Biochemist: The target is RecX from Gammaproteobacteria, a regulator of RecA. Its largely helical surface mixes greasy side chains with charged ones, so how does a nanobody cover the first without burying the second unpaired?

Target sequence: MSSPSIHASPPADSDADDSAERYQRAYASALRLLARREHSVLELRHKLTARSVDAALIERVLVELLDSNLLSDARFTEVYVRGRFERGYGPARIRAELRERGIGDELVQPALEALADDWIASAVRQHSKRFGGGCPDDYRERARQMRFLQQRGFSGEQIRAVLATAGDR

Starting nanobody: QVQLQESGGGLVQAGGSLRLSCAASGTIDKINLMGWYRQAPGKERELVAGITSKGTTIYADSVKSRFTISRDNAKNTVYLQMNSLKPEDTAVYYCAAIVPRSPLIFYWGQGTQVTVSS

Co-folded model of the target and the binder:
């Protein structure tokens, strides 16, 4: 075969149109997700990847969303912490869940500290809801109640505070 | 509170044009994105076009090159010029405004009917 044809004409605009078209579809997909709820950057990247969006386009979409403040890890973290707190989860579990979603301690720690005065009260509410406020009678019952509060994500200090006041409720 | 007022809908023959307007009022200083969604009977509401406060525009594939979104920042009004209308463009068109608060707040207009007859 002789050499392939060599011509330096400008590329056809169809490649540029395809790229702009793919970008606009990716951006629209991201907006639909954000219209339902806040997302972390990592969450949104994963969902767009699952929709077969090219990695370079994903990053361009994320940059534009961050620039326009339509995407914000700080805002996501505030909403996430408050929602999980209201559902009775403790700080250790919330921190782990946020780490899975790509949120670092620089955002997590202040959000948890904003509720510093509320964690024990939340743990008391969860304990009362599950156990009726009853004081554990023996080591096995104490361990059972501790395991429940640990699974909700409360710290050892918070758990001990809850169990120390159980008979007073 | 943001209020959105759409206008410009109606009945038009295929190939015709319409221009939709949406004026935002109220506490509008934080609106980051304005745009248009549409919902045909039995279908989910879909993004048609949007424009950010920085002027970046997006369009659904089905309307690309036929529709043009623009914004008058002084009036907090967005316009959707719809050319070469097709029967499949028939839908209720909703103006939307997005305010990046905790959480994101979406404000919606009441909707304006666009009907494209063959």
């Amino acid at each position: 075969m002789s050499s392939p044809s060599i011509h330096a004409s400008p590329p056809a605009d169809s490649d540029a149109d395809d790229s702009a078209e793919r970008y606009q579809r990716a951006y629209a997909s991201a907006l639909r997700l954000l219209a339902r709820r806040e997302h972390s950057v990592l969450e949104l990247r994963h969902k767009l990847t699952a929709r077969s969006v090219d990695a370079a386009l994903i990053e361009r979409v994320l940059v534009e969303l961050l620039d326009s403040n339509l995407l914000s890890d700080a805002r996501f973290t505030e909403v996430y912490v408050r929602g999980r707190f209201e559902r009775g989860y403790g700080p250790a579990r919330i921190r782990a869940e946020l780490r899975e979603r790509g949120i670092g301690d620089e955002l997590v720690q202040p959000a948890l500290e904003a509720l510093a005065d509320d964690w024990i009260a939340s743990a008391v509410r969860q304990h009362s809801k599950r156990f009726g406020g009853g004081c554990p009678d023996d080591y096995r019952e104490r361990a059972r109640q501790m395991r429940f509060l640990q699974q909700r994500g409360f710290s050892g200090e918070q758990i001990r505070a809850v169990l120390a006041t159980a008979g007073d409720r | 509170q943001v209020q959105l007022q759409e206008s410009g809908g109606g009945l038009v023959q295929a190939g015709g044009s319409l221009r939709l307007s949406c004026a935002a009022s109220g506490t509008i200083d934080k609106i980051n994105l304005m745009g248009w969604y549409r919902q045909a009977p039995g279908k989910e509401r879909e993004l048609v076009a949007g424009i950010t406060s920085k002027g970046t525009t997006i369009y659904a594939d089905s309307v690309k090159s036929r529709f043009t979104i623009s914004r008058d920042n002084a009036k907090n009004t967005v316009y959707l010029q719809m050319n070469s209308l097709k029967p499949e463009d028939t839908a209720v068109y909703y103006c939307a405004a997005i305010v990046p608060r905790s959480p994101l707040i979406f404000y919606w207009g009441q909707g304006t009917q666009v009907t494209v007859s063959s």

Structural biologist: The structures and the effects of each sequence change are computed, not measured. Numbering runs sequentially along each chain, with no antibody scheme. The starting nanobody, our current lead, has no reliable placement on the target.

Biochemist: The first design combines Y59→D in CDR2 with L104→H in CDR3, where no contacts can yet be assigned. Is it a poorer binder?

Structural biologist: Yes, it is predicted to be poorer. Its placement is also uncertain, so no contacts explain the decline.

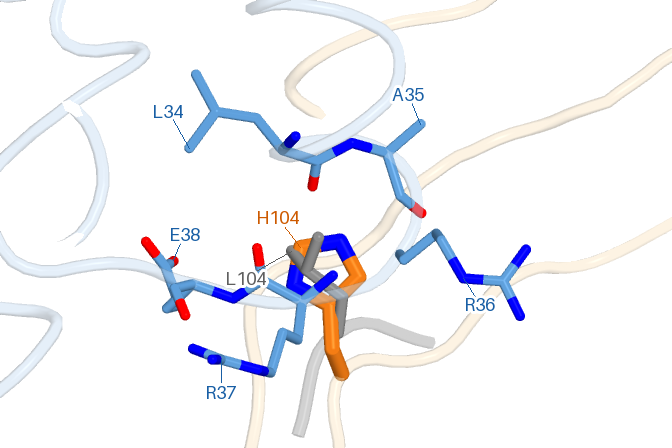
L104→H near target A35 and E38, with the old binder laid onto the new pose, the old side chain gray, the new orange and target residues blue. Dashes in these pictures mark polar contacts in a single prediction; the text counts only contacts that most of the models share.

Biochemist: Next come L33→I in CDR1 and Y59→F, again without known contacts. Should binding hold, rise or fall?

Structural biologist: It is expected to fall. Both replacements are conservative, but no dependable pose emerges and their effects cannot be separated.

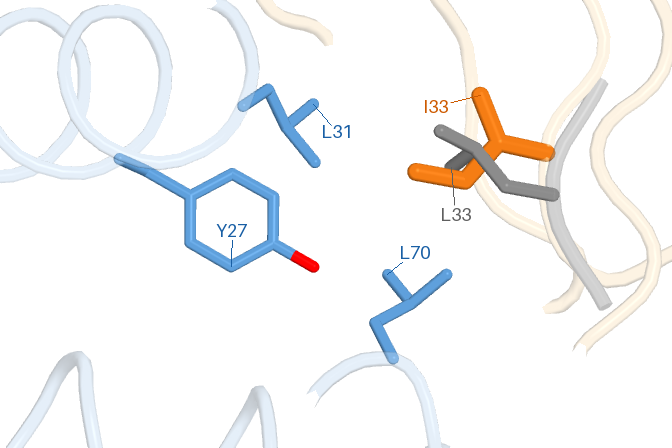
L33→I with target Y27, L31 and L70.

Biochemist: N32 in CDR1 has no assigned partner either. Does binding go down after N32→T?

Structural biologist: No, predicted binding goes up, making this the current lead. A credible pose appears, with T32 hydrogen bonding to the backbone of target S68 and resting against L70. Threonine's hydroxyl and methyl may suit that mixed spot.

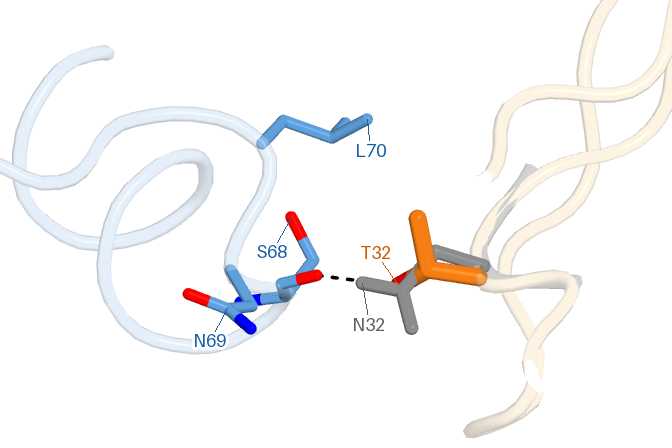
N32→T with target S68, N69 and L70.

Biochemist: I58 in CDR2 now lies against target Q24 and Y27. Binder L104 meets target R75, and its backbone hydrogen bonds to E38. Is I58→F with L104→S a poorer binder?

Structural biologist: Yes, far poorer in the prediction, and the pose becomes unreliable. The ring may crowd position 58, or serine may leave a gap at 104.

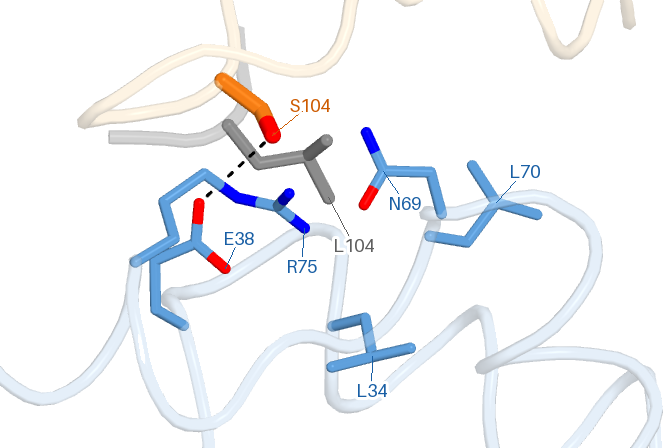
L104→S with target E38, L70 and R75.

Biochemist: Take L104→N with F106→W. Besides those L104 contacts, F106 in CDR3 covers target L34 and A35. Is binding kept, gained or lost?

Structural biologist: Some is likely lost, and the placement is uncertain. Added polarity at 104 or added bulk at 106 could be responsible.

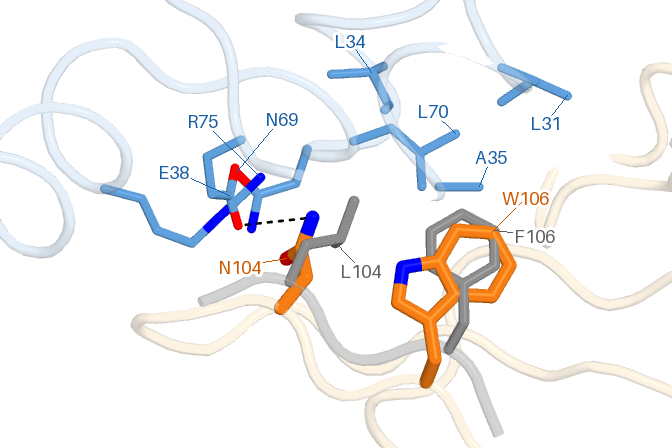
L104→N and F106→W with target L34, A35, E38 and R75.

Biochemist: T57 in CDR2 only grazes target Q24. Does T57→D lower binding?

Structural biologist: No, predicted binding stays about level, and we keep T57. D57 hydrogen bonds to target Q24 through its backbone, which needs no particular side chain and may explain the indifference.

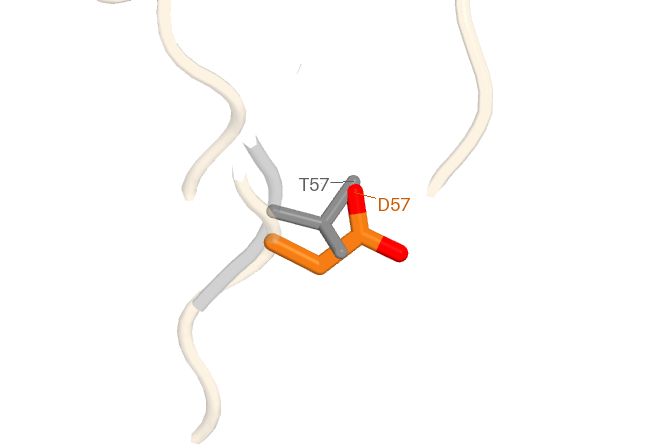
T57→D, with no target residue close enough to draw.

Biochemist: What about L104→W alone, at the contact with target E38 and R75? A poorer binder?

Structural biologist: Yes, it is modelled as poorer, with no trustworthy pose. Tryptophan is also hydrophobic, so leucine's size and shape probably matter here.

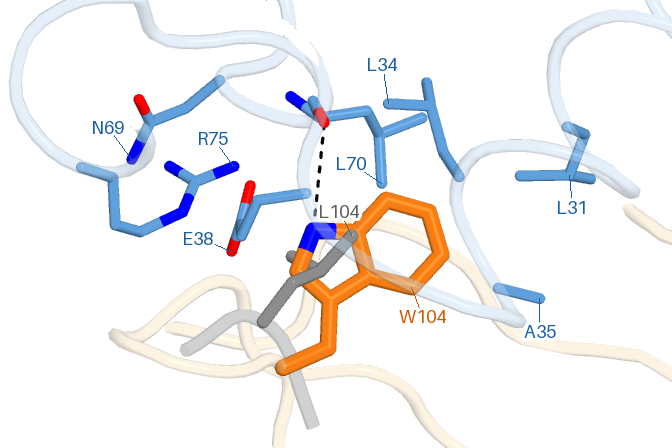
L104→W with target E38, L70 and R75.

Biochemist: I58→T changes the residue against target Q24 and Y27. Do you expect binding to hold, rise or fall?

Structural biologist: It is predicted to rise, giving a new current lead. T58 still leans on target Y27. It keeps isoleucine's branched shape, while its hydroxyl plausibly makes a better neighbour for the amide of Q24.

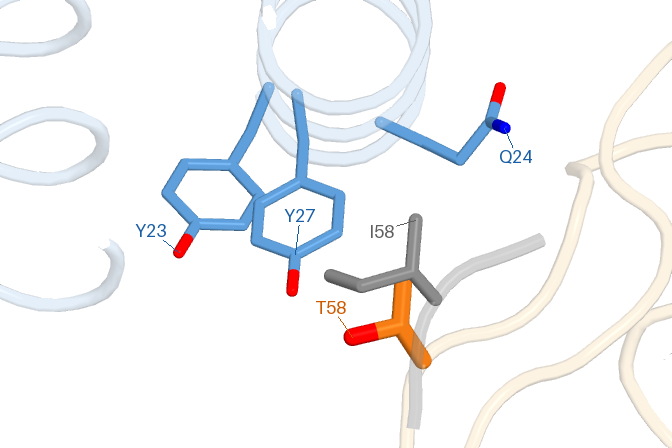
I58→T with target Y23, Q24 and Y27.

Biochemist: S102 in CDR3 just brushes target R75 and V79. Does binding drop with S102→Y?

Structural biologist: Yes, predicted binding drops sharply and the pose becomes doubtful. A lightly touching residue need not have space around it, and tyrosine may simply not fit.

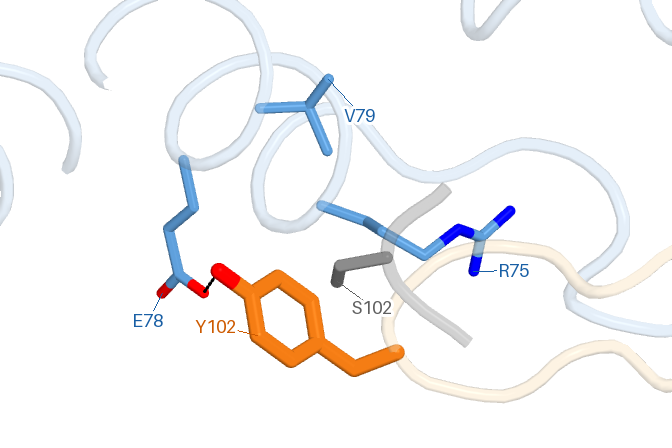
S102→Y with target R75, E78 and V79.

Biochemist: T58→S trims the side chain resting on target Y27. Is that a poorer binder?

Structural biologist: Yes, much poorer by prediction, with no secure placement. Serine keeps the hydroxyl but lacks the methyl. Since isoleucine also supports a pose, a branched side chain against that ring seems important.

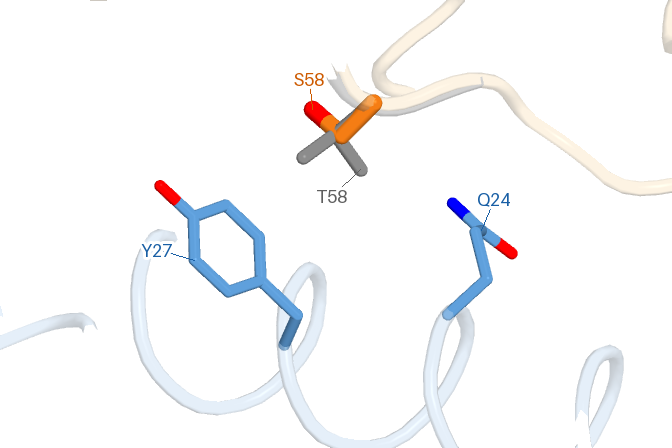
T58→S with target Q24 and Y27, the variant laid onto the earlier design's pose.

Biochemist: Binder L33 makes only glancing contact with target Y27 and L70. Does L33→M keep, gain or lose binding?

Structural biologist: It likely gains, and becomes the current lead. M33 nestles against target Y27, L31 and L70. Its longer, unbranched chain probably reaches into this hydrophobic patch better than leucine can.

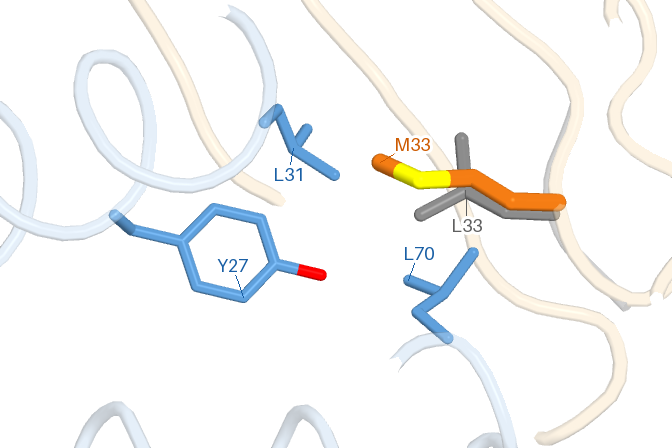
L33→M with target Y27, L31 and L70.

Biochemist: Now T32→N, restoring the original residue, with P100→A in CDR3. T32 bonds to the target's S68 backbone and touches L70, while P100 sits against target N69. Does binding go down?

Structural biologist: No, predicted binding goes up greatly, and both replacements enter the current lead. N32 keeps the S68 bond without the L70 packing, and A100 only skims target N69 and R75. Binder T58 and the Y59 backbone lose hydrogen bonds to target Q24, and binder D61 loses a salt bridge to target R25. These contacts do not explain the gain. Removing proline might relax CDR3, but neither replacement can be credited alone.

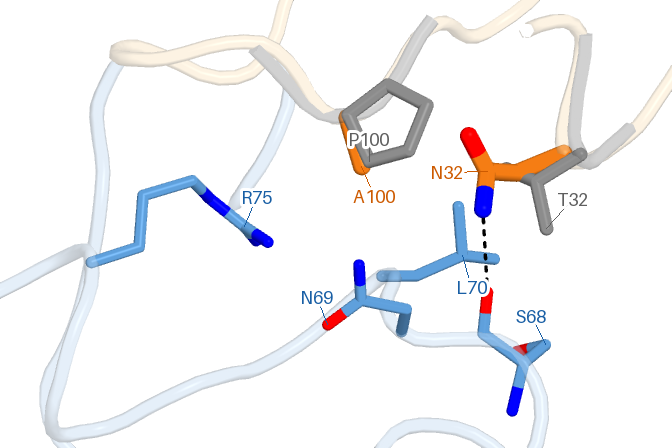
T32→N and P100→A with target S68, N69, L70 and R75.

Biochemist: Is F106→W alone, over target L34 and A35, a poorer binder?

Structural biologist: Yes, it is predicted to be poorer. W106 keeps both contacts and reaches target L31, binder L104 packs against target E38, and the salt bridge from D61 to target R25 returns. More contacts need not mean a better fit, and the larger ring may shift the loop unfavorably.

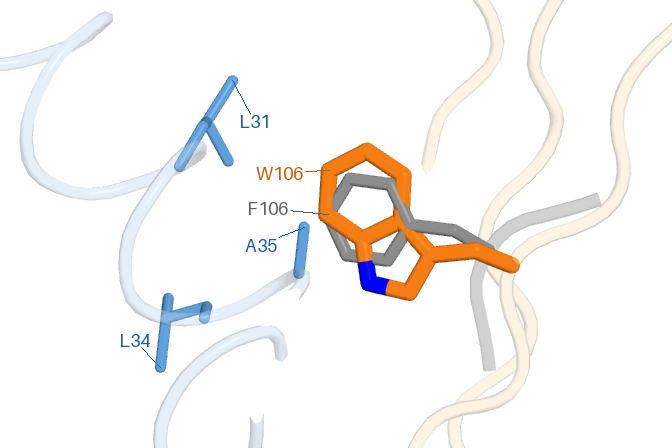
F106→W with target L31, L34 and A35.

Biochemist: R101 in CDR3 is at the fringe of target E38 and R75. Will R101→P keep, gain or lose binding?

Structural biologist: It is expected to lose some. P101 grazes only target R75. Binder S102 now presses on that arginine, while P103 leaves target V79. Proline may bend the loop tip, and it also removes a positive charge near target E38.

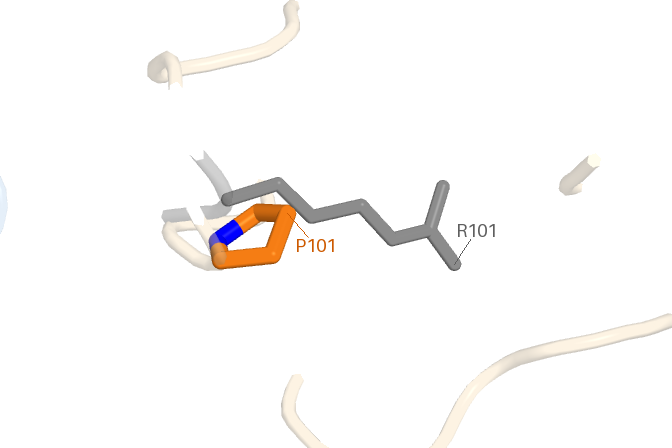
R101→P, with no target residue near enough to draw.

Biochemist: A100 skims target N69 and R75, and F106 covers L34 and A35. Does binding fall with A100→I and F106→R?

Structural biologist: Yes, steeply in the prediction, leaving no convincing pose. Arginine brings charge to a nonpolar patch and isoleucine may crowd the loop, so either could be the cause.

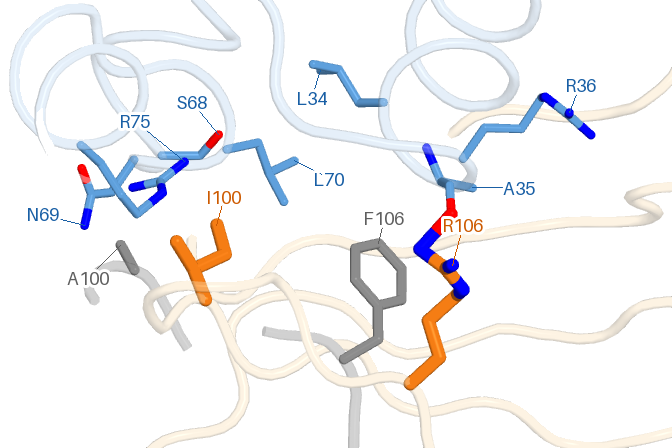
A100→I and F106→R with target L34, A35, N69 and R75.

Biochemist: F106→I puts an aliphatic side chain at that same contact with target L34 and A35. A poorer binder?

Structural biologist: Yes, it is modelled as far poorer. I106 reaches only target A35, and binder L104 loses target L70. CDR2 gains hydrogen bonds, from T56 to target E64 and from T58 and the Y59 backbone to target Q24, but they apparently cannot compensate. With tryptophan also poorer, phenylalanine's flat, medium-sized ring seems the best match.

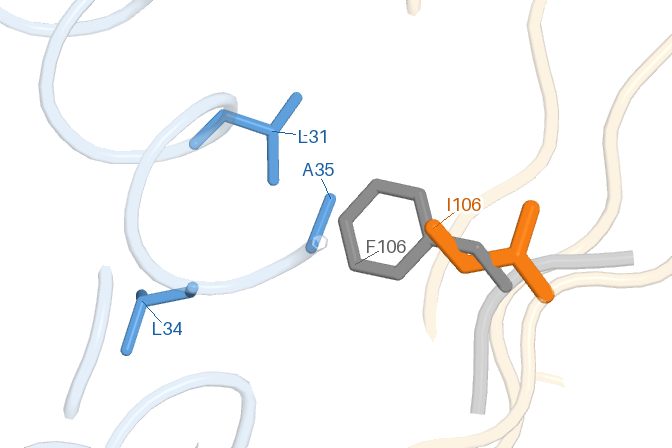
F106→I with target L31, L34 and A35.

Biochemist: Which design is best overall?

Structural biologist: The one that arises from T32→N with P100→A. It differs from the start by L33→M, I58→T and P100→A, has a confidently modelled interface, and is predicted to bind far better.

Final nanobody: QVQLQESGGGLVQAGGSLRLSCAASGTIDKINMMGWYRQAPGKERELVAGITSKGTTTYADSVKSRFTISRDNAKNTVYLQMNSLKPEDTAVYYCAAIVARSPLIFYWGQGTQVTVSS

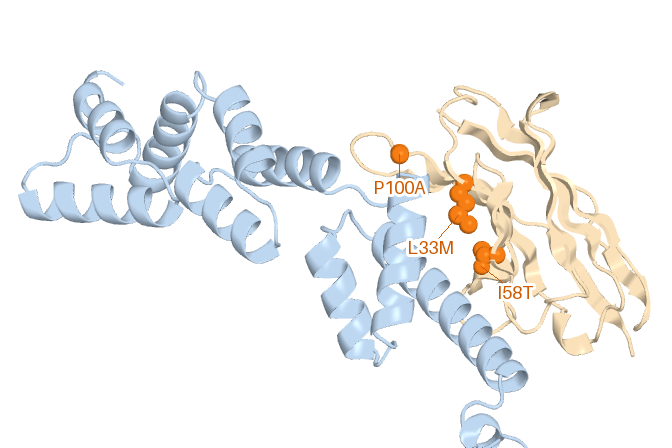
The final complex, with the target pale blue, the binder pale orange and side chains that differ from the start as orange spheres.

Biochemist: So what does this target want from a binder?

Structural biologist: The predictions favor closely fitted hydrophobic side chains at the centre: flexible M33 on target Y27, L31 and L70, aromatic F106 on L34 and A35, and L104 on L70 and R75. Small, branched T58 suits target Y27. Binder L47, I98 and P103 add packing on target A28, L70 and V79 respectively, though none is varied here.

Polar contacts surround this core. Binder N32 bonds to the target's S68 backbone, K54 pairs with target D67, and the L104 backbone bonds to target E38. Small S102 bonds to target E78 and, through its backbone, to R82. Binder D61 sits near the like charge of target E21, an untested possible weakness.

The predictions favor alanine at 100, though only as tested alongside N32. They argue against bulky aromatics at 102 and 104, proline at 101, serine at 58, and either tryptophan or isoleucine at 106. Extra peripheral hydrogen bonds do not appear to make up for a poorly fitted core.